Client: The target is a SKP1-like protein from Trifolium: MSERFADITKTISVDDVDTISVHKMNSKMLEMVLEYCKNVKHNSGLMTDVELKDWIAQFLDVDPKTLLDLLTSACYMKVDSLMKLTWSKIDGMIKGKTPEEISEIFGAADN

My starting design is a 63-residue minibinder: SELEAKILIKLITAGKIFIANGNSDDIYDIIIDLEKDLDKLEDDSEFKKKIKKAVLIFIKIIQ

Structure prediction before any mutation:
């Protein structure tokens, strides 16, 4: 079944945006993912559960385009909890909204 | 645009199903439809470029 996605991968693969963009985007996003891990996964009692949840809410309080980049980076680095939190936040932002409202939120180029 | 929003909805839906079930077969048709919608966008669209990157990474993860 993994081979079913090979054709899709070739179709959406971009010769002009190759793996360099995926590799290079990690500098800023890597720092964000590591900060998350530092405060969430390696926090040995520096924050209460309430303080930690509040920190996570503020950490994810970024513009929607940055949130999409963070989702991609969390998936790439296999930080499962961050991936789930980011996916859930984006789902909450789009749930119950029209396609036009969603396009406005995520800054789509089309009017 | 409506098309861009539908693409985002499909990507997020696929991710939610995969996270819940852990089975890439459940999301295959969603990814196919997503790719077809992506192909309709102009190649210089920043949204298209960003989503293509996200889809490629997602496919790599679920395989």
């Amino acid at each position: 079944m993994s081979e079913r996605f090979a054709d899709i991968t070739k179709t959406i693969s971009v010769d002009d945006v190759d793996t360099i963009s995926v590799h290079k985007m990690n500098s800023k996003m890597l720092e964000m993912v590591l900060e998350y891990c530092k405060n969430v996964k390696h926090n040995s009692g520096l924050m209460t559960d309430v303080e930690l949840k509040d920190w996570i809410a503020q950490f994810l309080d970024v513009d929607p385009k940055t949130l999409l980049d963070l989702l991609t980076s969390a998936c790439y680095m296999k930080v499962d909890s961050l991936m789930k939190l980011t996916w859930s936040k984006i789902d909450g932002m789009i749930k119950g909204k029209t396609p036009e409202e969603i396009s406005e939120i995520f800054g789509a180029a089309d009017n | 645009s409506e098309l861009e929003a539908k693409i985002l909805i499909k990507l997020i839906t696929a991710g939610k199903i995969f996270i819940a079930n852990g089975n890439s077969d459940d999301i295959y048709d969603i990814i196919i439809d997503l790719e077809k919608d992506l192909d309709k966008l102009e190649d210089d669209s920043e949204f298209k470029k960003k989503i293509k990157k996200a889809v490629l990474i997602f496919i790599k993860i679920i395989q």

Where does it sit?

Consultant: Its three helices meet a mostly helical site. Helix 1 lies along target W87, I102 and F106; helix 2 covers target R4, F5 and I8; helix 3 reaches target I12, T72 and C75. Every structure and effect here comes from a prediction model, not a measurement.

Client: Does the first step, K16H, D25T and K53H, cost us any binding?

Consultant: Yes, predicted binding is lost, and no reliable pose emerges. Originally, binder K16 and D25 form salt bridges with target D91 and R4, while K53 touches target V22. Losing those charge pairs may hurt, but the mutations aren't tested separately.

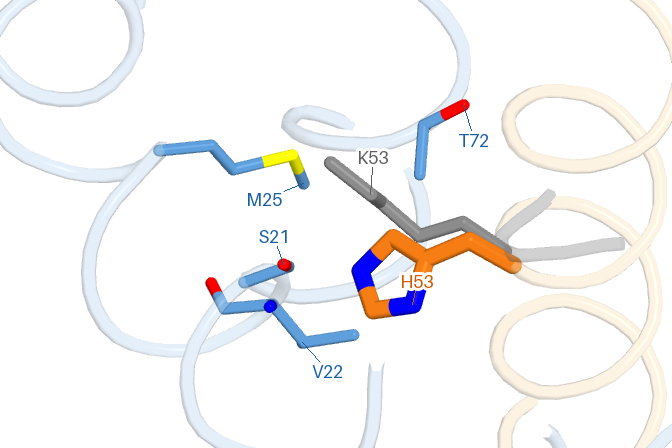
K53H laid onto the earlier pose near target S21, V22, M25 and T72, with the old side chain gray, the new orange and target residues blue. The close-ups each come from a single predicted structure, whose polar contacts are dashed; only those that persist from model to model count as bonds in the text.

Client: Is binding gained or reduced with L11K?

Consultant: Reduced, in the prediction. Binder L11, in helix 1, only grazes target W87, yet lysine leaves the placement uncertain. A charge may be unwelcome on this hydrophobic face.

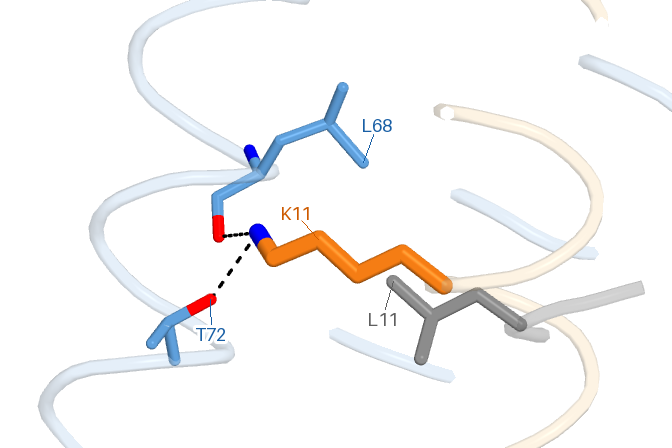
L11K with target L68 and T72.

Client: I only have budget for improvements. Do E4I, I12H and Y28E together qualify?

Consultant: They don't; predicted binding goes down, without a dependable pose. In the starting design, binder E4 touches target A108, I12 nestles among target W87, I90, D91 and I94, and Y28 covers target R4 and F5. Polar replacements at 12 and 28 could disrupt that packing.

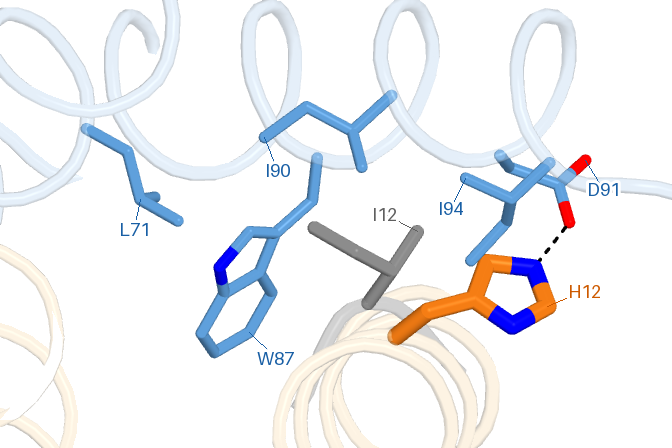
I12H with target L71, W87, I90, D91 and I94.

Client: Would I9L, I19Q and F58Y make this a weaker binder?

Consultant: Yes, weaker as modelled, with no settled pose. The original side chains meet target I102, K84 and W87, respectively. Changed shape or added polarity may spoil the fit; I can't single out a mutation.

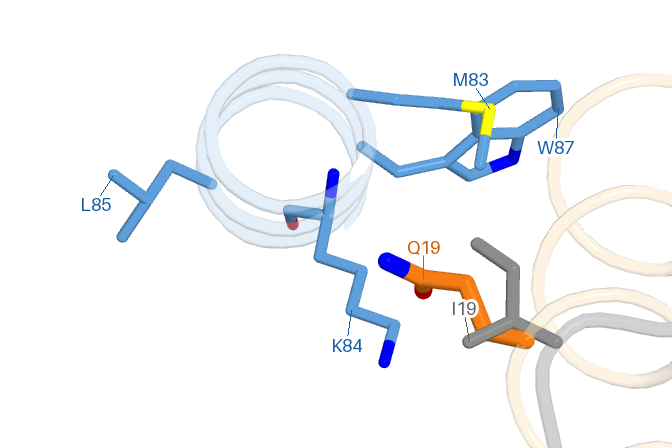
I19Q laid onto the earlier pose near target M83, K84, L85 and W87.

Client: Is the Y28I, E35Q variant tighter or looser than the current lead?

Consultant: Neither; predicted affinity roughly matches. In helix 2, isoleucine loses tyrosine's hydrogen bond to the target R4 backbone but contacts target R4, F5 and I8. Glutamine keeps target I12 while releasing I8 and T11, and binder D29 gains a salt bridge with target R4. These shifts may cancel. We keep the starting design.

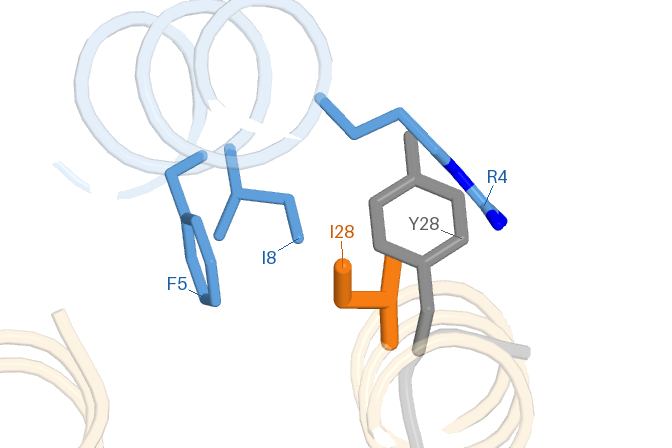
Y28I with target R4, F5 and I8.

Client: Would I57A be worth keeping?

Consultant: Yes, predicted binding improves greatly, making this the current lead. In helix 3, isoleucine contacts target T72, C75 and Y76; alanine retains only the last two. I infer that the branched side chain crowds this spot and a methyl group lets the helix sit better. Binder K16 also no longer sits near the like-charged target K95.

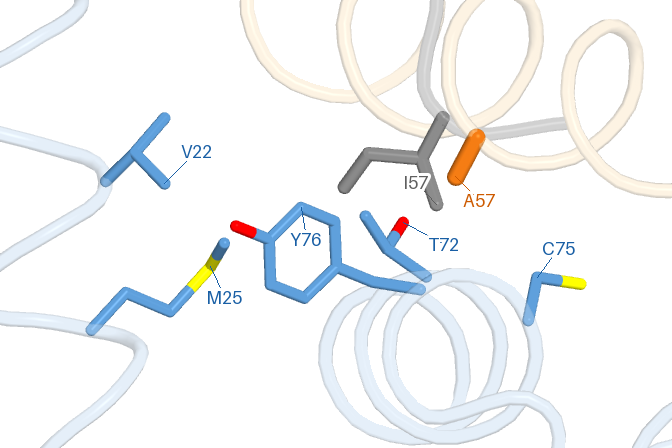
I57A with target V22, M25, T72, C75 and Y76.

Client: Does Y28F cost us anything?

Consultant: No, predicted binding holds, so the current lead stays. Phenylalanine still covers target R4 and F5, though it loses target I8. Tyrosine's hydroxyl appears dispensable.

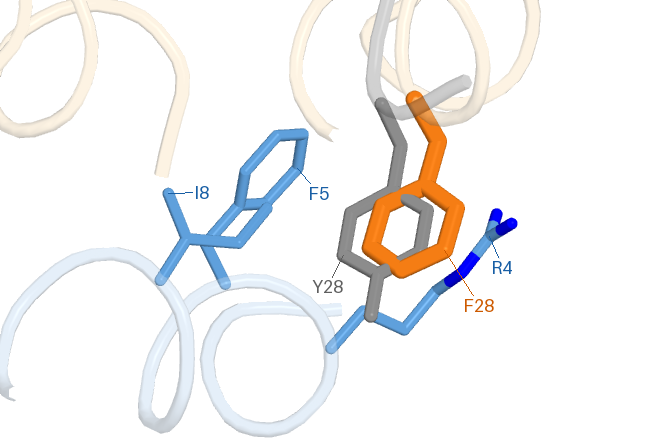
Y28F with target R4, F5 and I8.

Client: Do A5G and I19M gain or reduce binding?

Consultant: They gain it, by prediction, and both carry forward. In helix 1, glycine only brushes target P99 and I102, where alanine rests against them. Flexible methionine keeps target K84 and W87 and adds M83. Binder K6 and L8 pick up target P99 and I102, respectively. Closer seating or longer reach could be responsible.

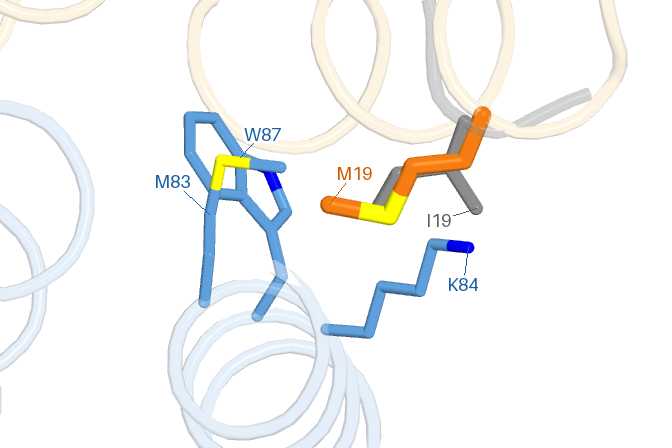
I19M with target M83, K84 and W87.

Client: Do L11F and I32A earn a place in my budget?

Consultant: They don't; computed binding is flat. Phenylalanine in helix 1 adds target L71 to leucine's contact with target W87, while alanine in helix 2 lets go of target I8. The pose shifts, and binder E4 loses hydrogen bonds to target S103 and A108. Gains and losses may offset each other.

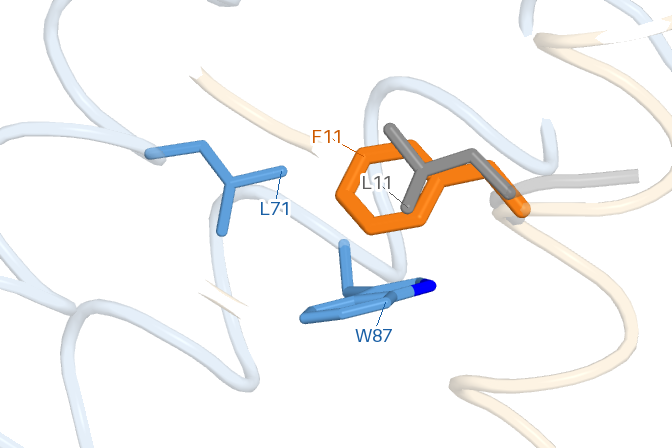
L11F with target L71 and W87.

Client: I was wondering whether L8Y and Y28K weaken the binder.

Consultant: Yes, it is predicted to be far weaker. Tyrosine at 8 keeps target I102 and F106 and adds L68, but brings bulk and a hydroxyl into a hydrophobic patch. Lysine at 28 keeps target F5 but loses R4 and I8, and binder D25's salt bridge with target R4 disappears. Repulsion from that arginine is plausible, though either mutation could be to blame.

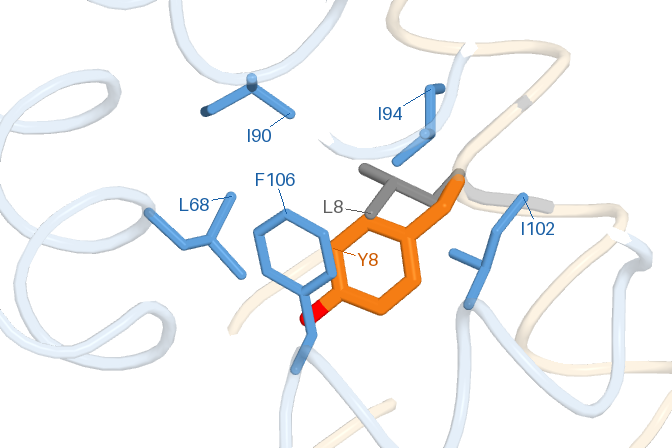
L8Y with target L68, I90, I94, I102 and F106.

Client: Is K53Q tighter or looser than the current lead?

Consultant: Neither, as modelled, so we leave it out. This helix 3 lysine skims target V17, S21, V22 and T72; glutamine settles against V22. The positive charge seems to contribute little.

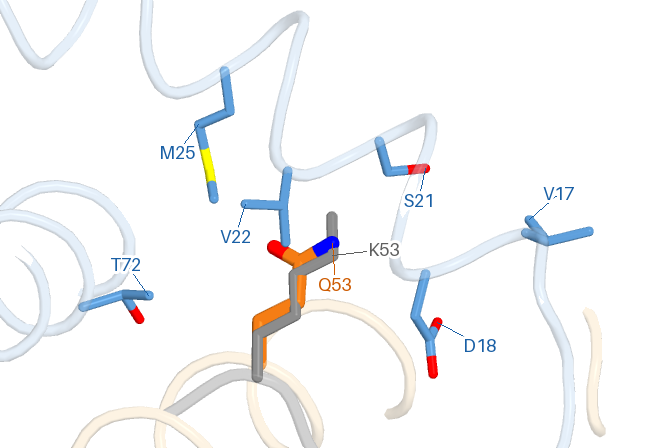
K53Q with target V17, D18, S21, V22, M25 and T72.

Client: Would E35N be worth adopting?

Consultant: Not especially; predicted binding barely changes. Glutamate lies against target I8, T11 and I12, whereas the shorter, neutral asparagine reaches only I8. The lost contacts appear to carry little weight.

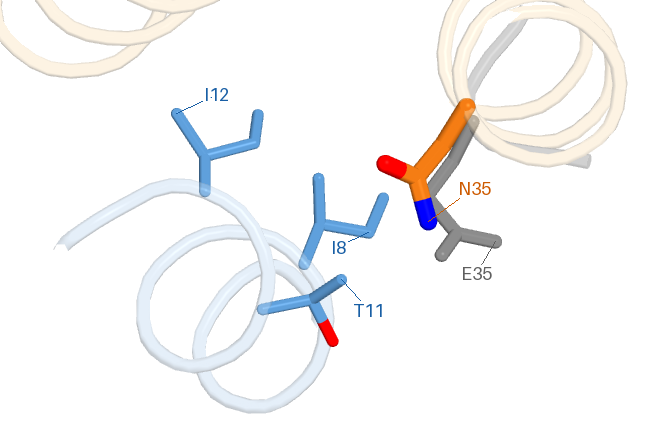
E35N with target I8, T11 and I12.

Client: Do E2A, E46N and K50R cost us binding?

Consultant: No, they gain predicted binding and give us a new current lead. Alanine at 2 gives up target P99 and touches target E100 without glutamate's like charge. In helix 3, asparagine at 46 grazes target D110, where glutamate has no steady partner. Arginine at 50 preserves the salt bridge to target D69 and also lies against target K65 and L68. Less repulsion and broader packing may both help.

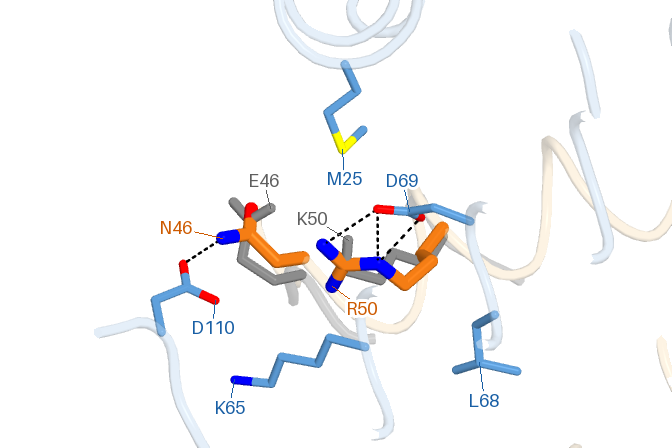
K50R and E46N with target M25, K65, L68, D69 and D110.

Client: Is binding gained or reduced with L8E, Y28W and N46S?

Consultant: Sharply reduced, the prediction says, with no trustworthy pose. In the current lead, binder L8 sits among target I90, I102 and F106, Y28 covers target R4 and F5, and N46 is marginal. Burying glutamate among hydrophobic residues is my main suspect, although tryptophan's bulk could matter too.

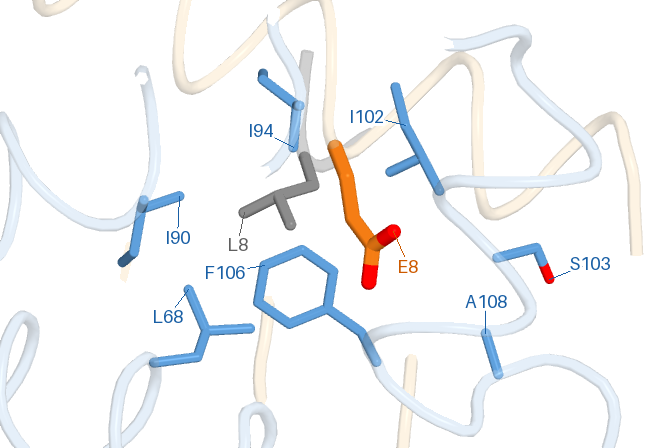
L8E with target L68, I90, I94, I102, S103, F106 and A108.

Client: Does K49R qualify as an improvement?

Consultant: It doesn't; predicted binding is level. This helix 3 lysine has no steady target partner, and arginine merely brushes target D16 and V17, probably too peripherally to matter.

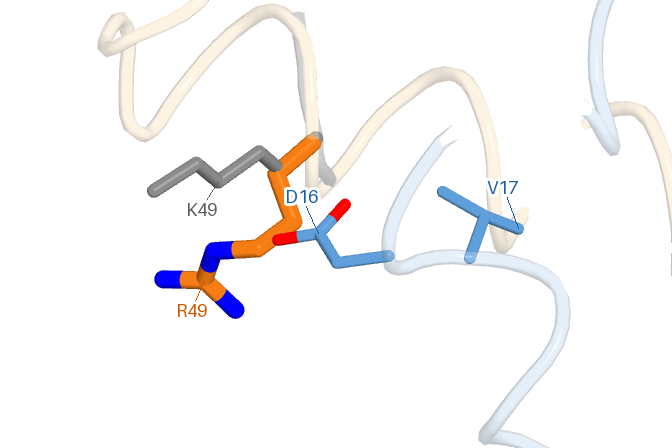
K49R with target D16 and V17.

Client: Does E35Q on its own weaken the binder?

Consultant: It's not weaker, just about equivalent in the model. Glutamine keeps target I8 and loses T11 and I12. As with asparagine, removing this charge seems harmless, and the current lead stands.

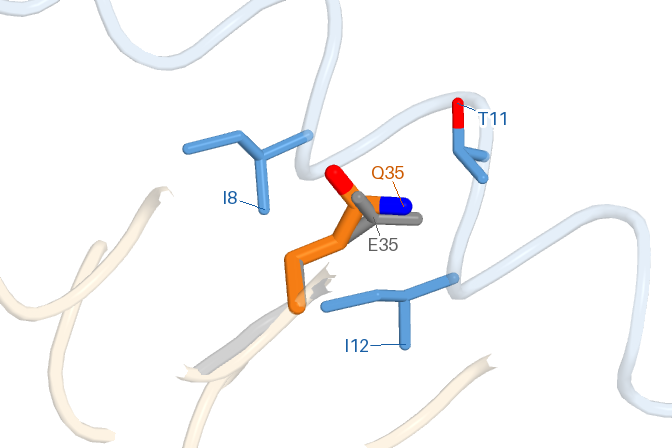
E35Q with target I8, T11 and I12.

Client: Which design comes out best?

Consultant: The one carrying E2A, A5G, I19M, E46N, K50R and I57A, predicted to bind far better than the start, with a confidently modelled interface: SALEGKILIKLITAGKIFMANGNSDDIYDIIIDLEKDLDKLEDDSNFKKRIKKAVLAFIKIIQ

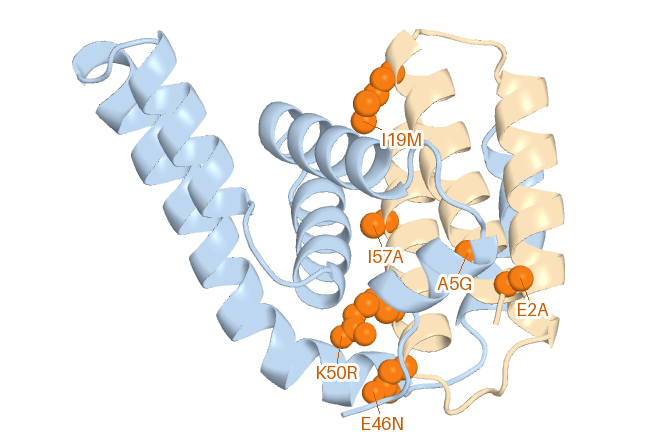
The final complex, target pale blue and binder pale orange, with side chains that differ from the start as orange spheres.

Client: What does this target want from a binder?

Consultant: The predictions favor a small side chain at binder position 57, against target C75 and Y76, the only gain traced to a single mutation. They favor hydrophobic residues at binder 8, 11, 12 and 58 along target W87, I90, I102 and F106, and a hydrophobic or aromatic residue at 28 over target F5. Binder K16, D25 and R50 supply complementary charges for target D91, R4 and D69.

Binder G5, M19, A2, N46 and R50 are favored only as parts of combinations, while positions 35, 49 and 53 tolerate the polar swaps tested alone. The predictions argue against isoleucine's bulk at 57 and lysine at 11. Less certainly, since those mutations come in groups, they discourage polar or charged side chains at 8 and 12, charges at 28, and breaking the salt bridges at 16 and 25.